Mutations in a nanobody against Sulfitobacter succinate dehydrogenase

The target is succinate dehydrogenase from Sulfitobacter, possibly a single domain of it: MIRACLFTAIVALSACAEVQTAADKTGRKAATSAVTEVIAINFPQVPKPLIETFTGCIIDNAAAVEVRELAKASIVGVDDDTVAVVRNVMSRPATQTCLRDRALTSL

The starting nanobody, numbered sequentially and not by an antibody scheme, is: QLQLVESGGGLVQAGGSMRLSCAASRNISNYIVGWHRQAPGKQRELVAKIVLGLTSYADSVKGRFTISRDNTKNTVYLQMNSLKVEDTAVYYCAAQRPGEEEVYWGQGTQVTVSS

Folding the sequences together gives this model.
């Protein structure tokens, strides 16, 4: 029994990693849609050419649970909780560094 | 067309401080705005830039210079502290809408740092 659990756990970990990677890619794509909508509507001061930059930085610096919540919002609809998640991730030092690195490439 | 006018330059002793202003003829809150400088015989170099609240600085000025903006006055500032003789240059304000190719330039303001 213990050996069977160890063998199953090793195989499960490998399969979970591959499934997690595919789910992360799918979730990131869906979350991108929701974040783009939030930025376009709730942050009108962000110029349209920079929306993709802001969205990418937010997704890159969101926790896995936050990416899943944003992905869910792309299906069920963006609401005030969705906007709050985006504001929270945007305020992070890592997100701000990402924005400085990517939004200030011109000039 | 957008016009930019720099002011605040002049003569200052090394170790001193000076603030440059870049006044825009219209709202530039969504523009990338930058300060460049050109010393005699040298290529023009970027000093600092700002878009929204995001800022970036040349390594040579980090910790000494601060770019900021006042959108109610359509004005961008460069606060220069701990000035060195090598900061002597003509300082130019530049502005560009994100995603557009055109860059608008001011005429420049001279900063001279004496030892």
């Amino acid at each position: 029994m213990i050996r069977a659990c160890l063998f199953t756990a090793i195989v499960a970990l490998s399969a979970c990693a591959e499934v997690q990677t595919a789910a992360d890619k799918t979730g990131r794509k869906a979350a991108t849609s929701a974040v783009t909508e939030v930025i376009a509507i709730n942050f009108p001061q962000v110029p349209k050419p920079l929306i993709e930059t802001f969205t990418g930085c937010i997704i890159d610096n969101a926790a896995a649970v936050e990416v899943r919540e944003l992905a869910k919002a792309s299906i069920v609809g963006v609401d005030d909780d969705t906007v709050a998640v985006v504001r929270n991730v945007m305020s992070r030092p890592a997100t701000q560094t990402c924005l400085r690195d990517r939004a200030l490439t011109s000039l | 067309q957008l016009q930019l006018v720099e002011s605040g330059g002049g003569l200052v002793q090394a170790g001193g401080s000076m603030r440059l202003s870049c006044a825009a003829s219209r709202n530039i809150s969504n523009y990338i705005v930058g300060w460049h400088r050109q010393a005699p015989g040298k290529q023009r170099e970027l000093v600092a830039k700002i878009v929204l609240g995001l800022t970036s600085y040349a390594d040579s000025v980090k910790g000494r210079f601060t770019i900021s903006r006042d959108n109610t006055k359509n004005t961008v500032y460069l606060q220069m502290n701990s000035l060195k003789v090598e900061d002597t240059a003509v300082y130019y304000c530049a502005a560009q809408r994100p995603g557009e190719e055109e860059v608008y330039w001011g005429q420049g303001t001279q900063v001279t740092v004496s030892s």

All structures and effects on binding described here come from predicting and scoring complexes, not from measurement.

1. Mutating the nanobody's glycine 53 to tryptophan, in CDR2, puts the design far ahead of the start in the prediction. Glycine has no stable contact with the target, whereas tryptophan rests against target Phe54 and Met90 and hydrogen-bonds to target Gln96. The indole probably suits this helical patch because it offers both a broad nonpolar face and an NH donor. This variant becomes the running best.

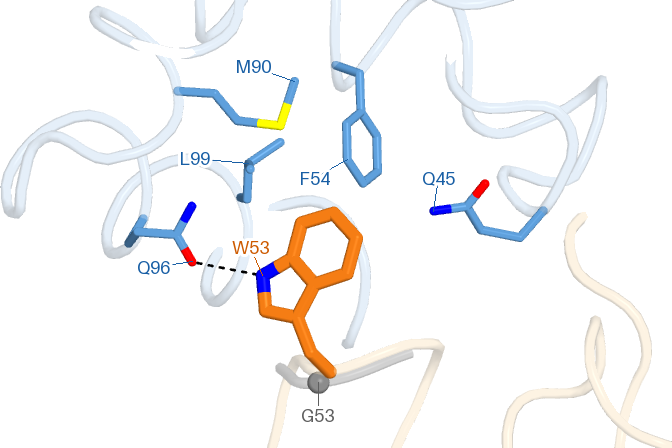
Glycine 53 to tryptophan, with the old side chain in gray, the new one in orange, and target Gln45, Phe54, Met90, Gln96 and Leu99 in blue. In every panel, a dashed line is a polar contact in that particular model; some don't hold up in repeat predictions, and the text doesn't count them.

2. Leucine 54 to proline, also in CDR2, is far inferior to the running best by the score. Leucine lies against target Leu99 and Arg100, but the proline variant cannot be placed reliably on the target. Proline shortens the side chain and constrains the backbone, and either effect could unsettle the loop. Leu54 stays.

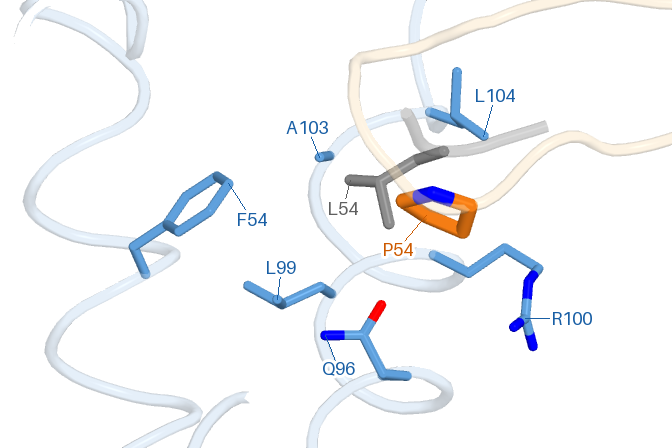
Leucine 54 to proline, overlaid on the earlier design's pose, with target residues including Leu99 and Arg100.

3. Changing leucine 52 to arginine in CDR2 is expected to hurt greatly. Leucine nestles among target Gln45, Val46, Pro47 and Phe54, and with arginine the predicted binding arrangement becomes uncertain. A long, charged side chain is probably a poor match for this mostly nonpolar site, and the mutation is dropped.

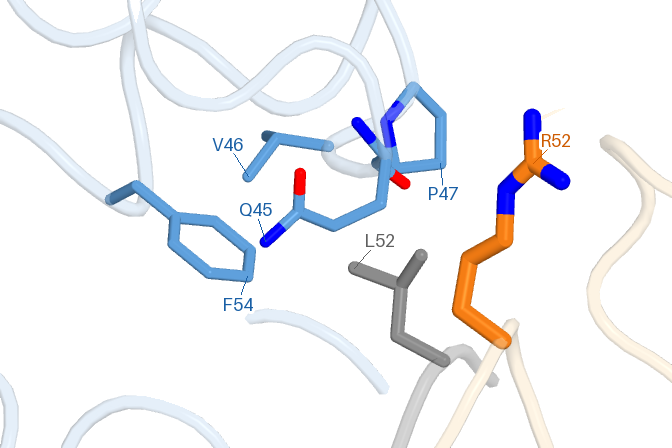
Leucine 52 to arginine, with target Gln45, Val46, Pro47 and Phe54.

4. Valine 103 to isoleucine, in CDR3, comes out about level with the running best. Valine touches Leu107, the last residue of the target chain, while isoleucine makes no consistent contact despite being larger. This particular contact therefore seems to contribute little. Val103 is retained.

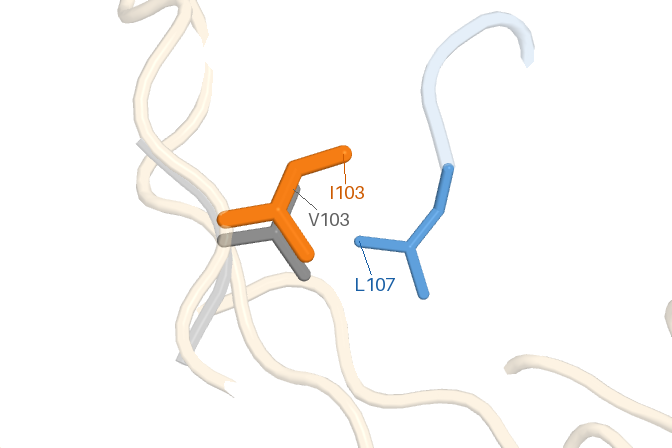
Valine 103 to isoleucine, with target Leu107.

5. The CDR2 mutation threonine 55 to isoleucine leaves the score essentially unchanged. Both side chains only graze target Arg100 and Leu104, so the added hydrophobic surface presumably has little to bury against. Elsewhere, nanobody Pro98 loses its contact with target Pro47 at no evident cost. The mutation is not kept.

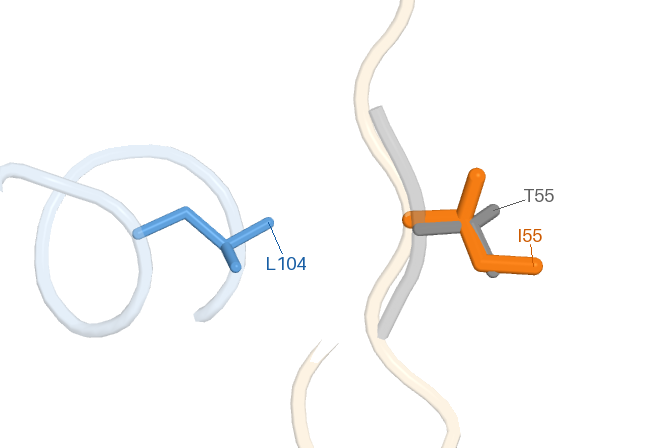
Threonine 55 to isoleucine, with target Leu104.

6. In CDR1, glycine 34 to alanine is expected to make little difference. The new methyl group turns a glancing contact with target Leu107 into packing, and nanobody Lys49 also comes to rest against that leucine. Extra contacts do not necessarily improve a prediction, and the running best keeps Gly34.

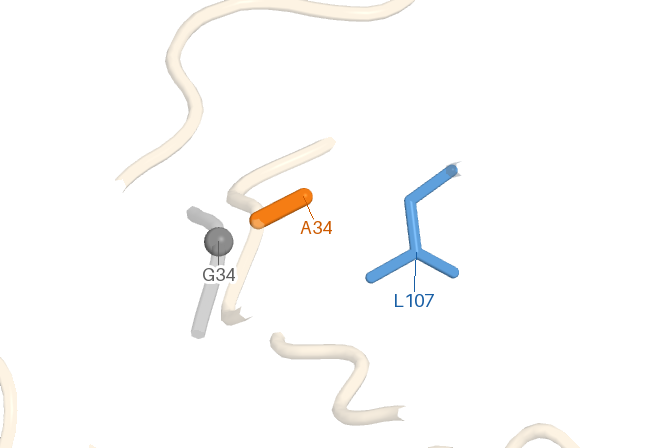
Glycine 34 to alanine, with target Leu107.

7. With proline 98 changed to serine in CDR3, the design comes out behind in the prediction. The proline ring meets target Pro47 and Leu50, while serine reaches only Leu50. A small polar side chain probably covers this nonpolar patch less well, so serine is not adopted.

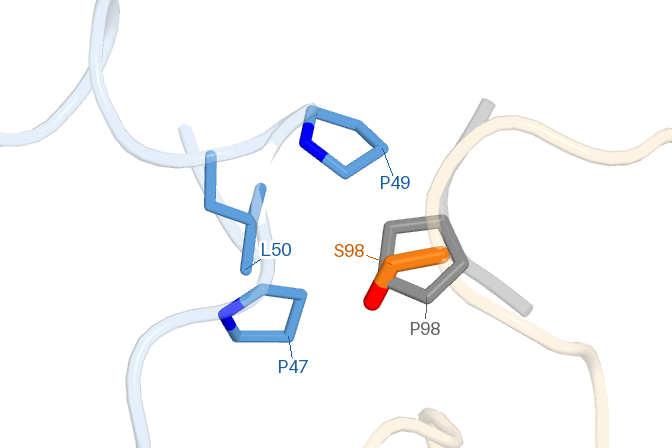
Proline 98 to serine, with target Pro47, Pro49 and Leu50.

8. Threonine 55 to glutamine, in CDR2, scores on a par with the running best. Like threonine and isoleucine, glutamine merely brushes target Arg100 and Leu104. Polar and nonpolar replacements fare alike, which suggests that this side chain sits at the margin of the interface. Thr55 remains.

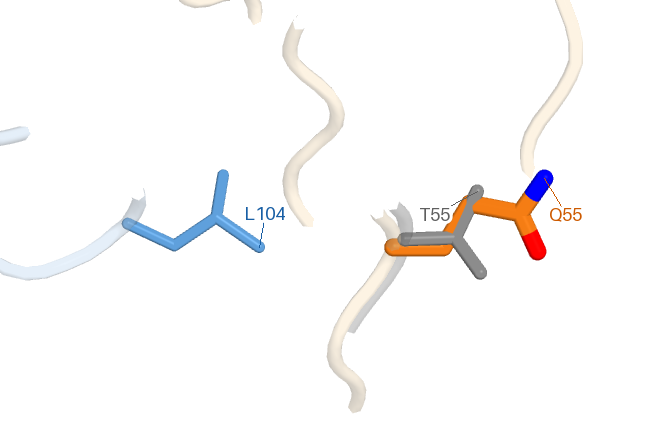
Threonine 55 to glutamine, with target Leu104.

9. At the base of CDR3, alanine 95 to leucine is inferior by the score. Alanine has a faint contact with target Leu107, and leucine has no persistent contact at all. So small a loss hardly explains the result, though the added bulk may disturb the nanobody's own packing. The mutation is discarded.

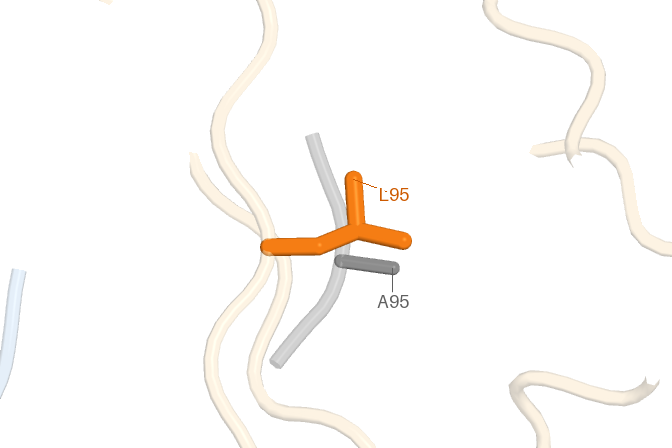
Alanine 95 to leucine, with no target residue near enough to be drawn.

10. Leucine 54 to aspartate, in CDR2, falls far behind the running best in the prediction. Leucine's packing against target Leu99 and Arg100 gives way to a complex with no dependable arrangement, even though aspartate could in principle pair with the arginine. Together with the proline result, this suggests that the site needs leucine's nonpolar bulk, and leucine is kept.

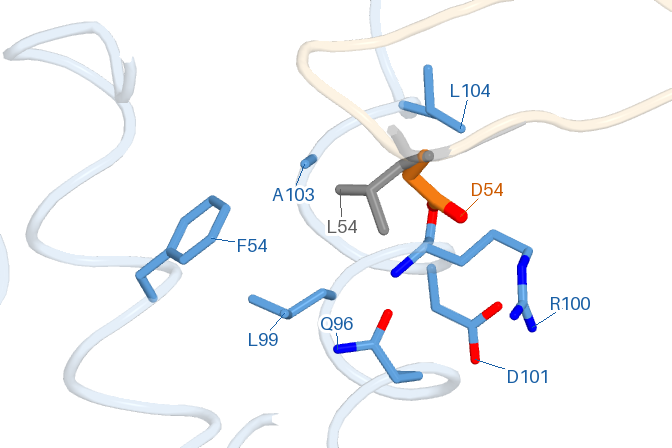
Leucine 54 to aspartate, overlaid on the earlier design's pose, with target residues including Leu99, Arg100 and Asp101.

11. Mutating isoleucine 28 to threonine in CDR1 is expected to be neutral. Neither residue is in regular contact with the target, which fits the lack of response to a smaller, more polar side chain. The running best is unchanged.

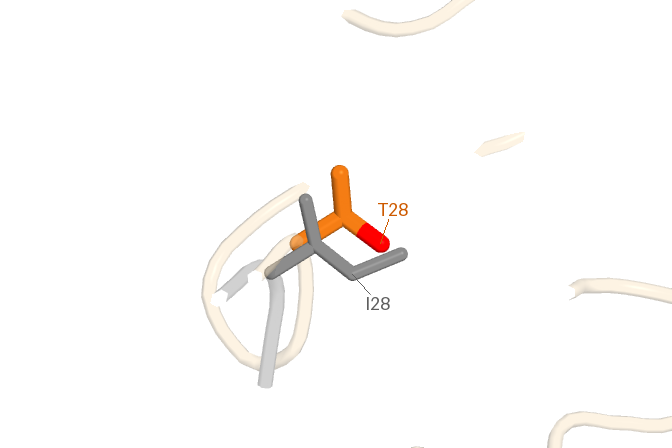
Isoleucine 28 to threonine, with no target residue within drawing range.

12. Valine 33 to phenylalanine, also in CDR1, is expected to hurt. Both residues only skim target Leu107, so the contacts do not account for the decline. One possibility is that the aromatic ring fits poorly within the nanobody itself. Val33 stays.

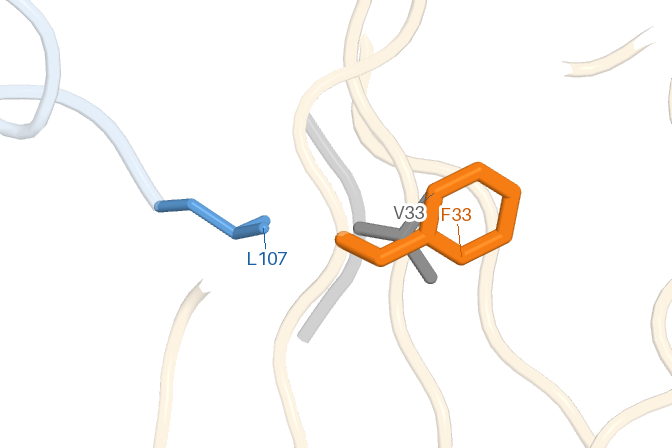
Valine 33 to phenylalanine, with target Leu107.

13. In CDR3, glutamine 96 to tyrosine is far inferior by the score. The nanobody's glutamine hydrogen-bonds to the backbone of target Leu107. Tyrosine instead bonds to both the backbone and side chain of target Ser106 and lies against Ser106 and Leu107, while nanobody Val103 loses touch with Leu107. These richer contacts do not explain the drop, although the rigid ring may push the target's tail into a less favorable position. Tyrosine is not carried forward.

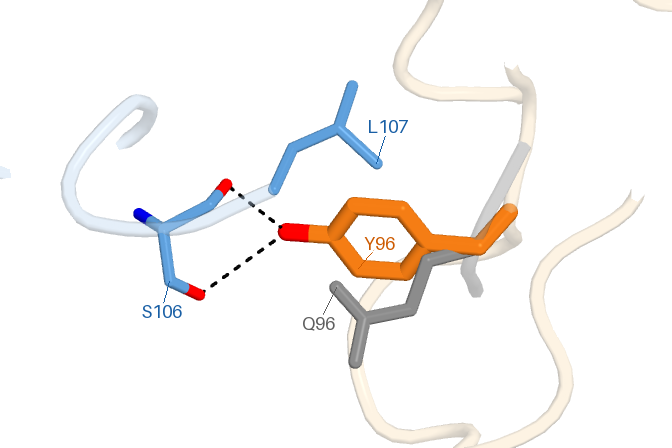
Glutamine 96 to tyrosine, with target Ser106 and Leu107.

14. Changing tryptophan 53 to phenylalanine in CDR2 leaves the design far behind in the prediction. Phenylalanine still meets target Phe54, but it loses both the packing against target Met90 and the hydrogen bond to target Gln96. An aromatic ring alone appears insufficient, though this trial cannot separate the value of tryptophan's reach from that of its NH group. Trp53 is retained.

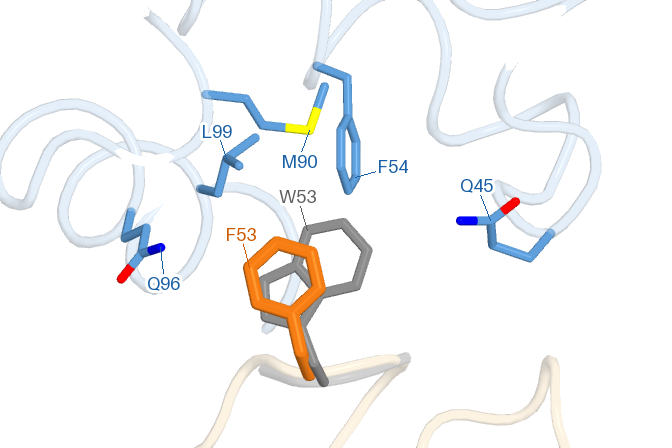
Tryptophan 53 to phenylalanine, with target Gln45, Phe54, Met90, Gln96 and Leu99.

15. The CDR1 mutation asparagine 30 to aspartate is superior to the running best by the score. The two side chains are similar in shape, and both lean on target Pro47. Elsewhere, nanobody Lys49 gains packing against target Leu107, and the backbone of nanobody Thr55 gains a hydrogen bond to target Arg100. The benefit may come from the negative charge or from a small shift of the whole interface, since the local contact does not explain it. Asp30 joins Trp53 in the running best.

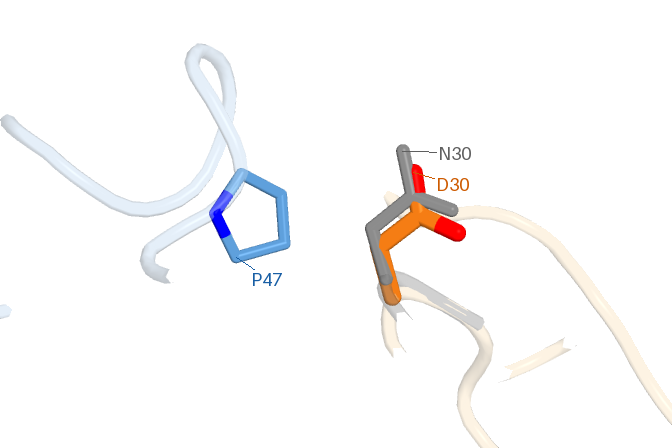
Asparagine 30 to aspartate, with target Pro47.

16. Proline 98 to valine, in CDR3, comes out ahead in the prediction. Valine keeps the contacts with target Pro47 and Leu50 and adds target Pro49, although nanobody Lys49 gives up its packing against target Leu107. Valine ranks above proline and serine below it, which suggests that fuller nonpolar coverage of this patch is favored. Val98 is carried forward.

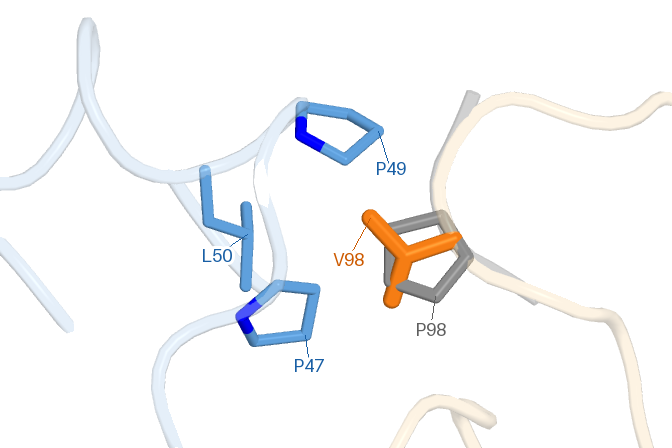
Proline 98 to valine, with target Pro47, Pro49 and Leu50.

17. In CDR2, valine 51 to leucine roughly ties with the running best by the score. Valine contacts target Ala103 and Leu104, while leucine contacts only Ala103. Nanobody Ile32 picks up target Leu104, and nanobody Leu54 loses target Arg100. The packing seems to be redistributed without net gain, and Val51 stays.

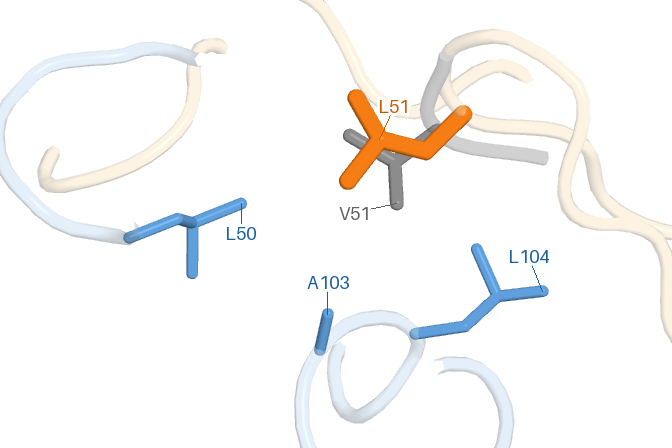
Valine 51 to leucine, with target Leu50, Ala103 and Leu104.

18. Alanine 94 to proline, at the start of CDR3, is expected neither to help nor to hurt. In the running best, alanine sits against target Leu107, and proline does the same. Proline appears to be tolerated here, unlike at nanobody position 54, but the mutation is not kept.

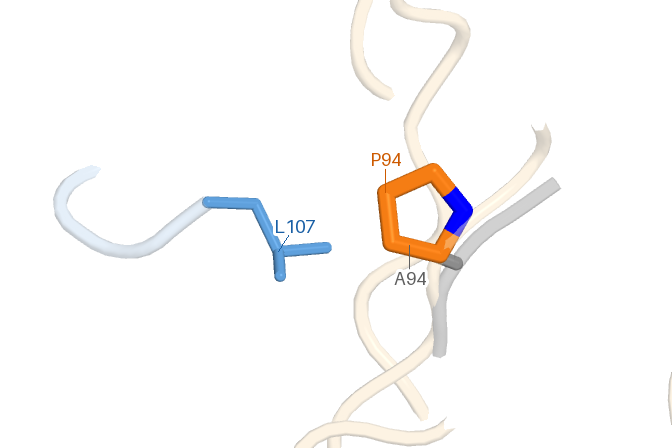
Alanine 94 to proline, with target Leu107.

19. Mutating glutamine 96 to isoleucine in CDR3 gives about the same score as the running best. The nanobody's glutamine now hydrogen-bonds to target Ser106, and isoleucine replaces that bond with packing against Ser106 and Leu107. The exchange looks even, so the cost of tyrosine probably reflects its size or shape more than a need for glutamine's hydrogen bond. Glutamine remains.

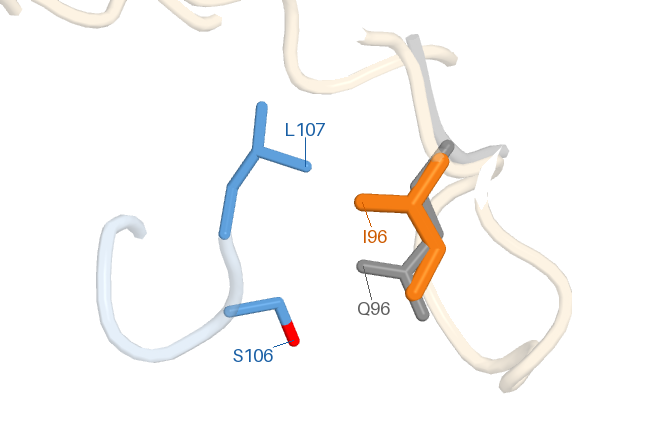
Glutamine 96 to isoleucine, with target Ser106 and Leu107.

The best design overall is the one from trial 16, which combines glycine 53 to tryptophan, asparagine 30 to aspartate and proline 98 to valine. It is far superior to the start by the score, and its interface is predicted with confidence.

Its sequence is: QLQLVESGGGLVQAGGSMRLSCAASRNISDYIVGWHRQAPGKQRELVAKIVLWLTSYADSVKGRFTISRDNTKNTVYLQMNSLKVEDTAVYYCAAQRVGEEEVYWGQGTQVTVSS

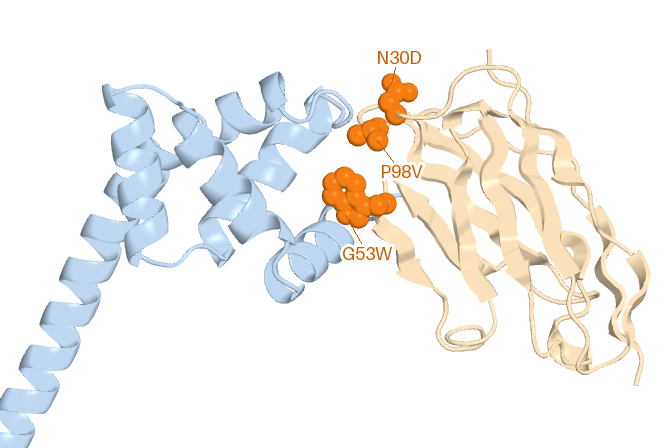
The whole final complex, with the target in pale blue, the nanobody in pale orange and the side chains that differ from the start as orange spheres.

Against this target, the predictions favor above all a hydrophobic run of Leu52, Trp53 and Leu54 in CDR2. Leu52 fits between the target's Gln45 to Pro47 loop and its Phe54, and nanobody Leu54 covers target Leu99 and Arg100. Position 53 does far better with tryptophan than with glycine or phenylalanine, probably because tryptophan spans target Phe54 and Met90 while bonding to target Gln96. Around target Pro47, the predictions prefer aspartate to asparagine at nanobody position 30, and a compact nonpolar valine at position 98, which also reaches target Pro49 and Leu50.

The target's tail forms the other part of the modelled interface. Nanobody Lys49 hydrogen-bonds to the backbone of target Leu104 and Ser106, though no trial tests its importance. Nanobody Ile32, His36, Ala94 and Val103 surround target Leu107, and nearby position 96 accepts either glutamine or isoleucine. The replacements tried at nanobody positions 28, 34, 51, 55, 94 and 103 make little predicted difference.

The predictions argue against arginine at nanobody position 52, proline or aspartate at 54, and serine at 98. They also disfavor several bulky replacements near the target's tail: phenylalanine at 33, leucine at 95 and especially tyrosine at 96. The favored binder covers the target's nonpolar helical surface closely and appears to leave room for its tail.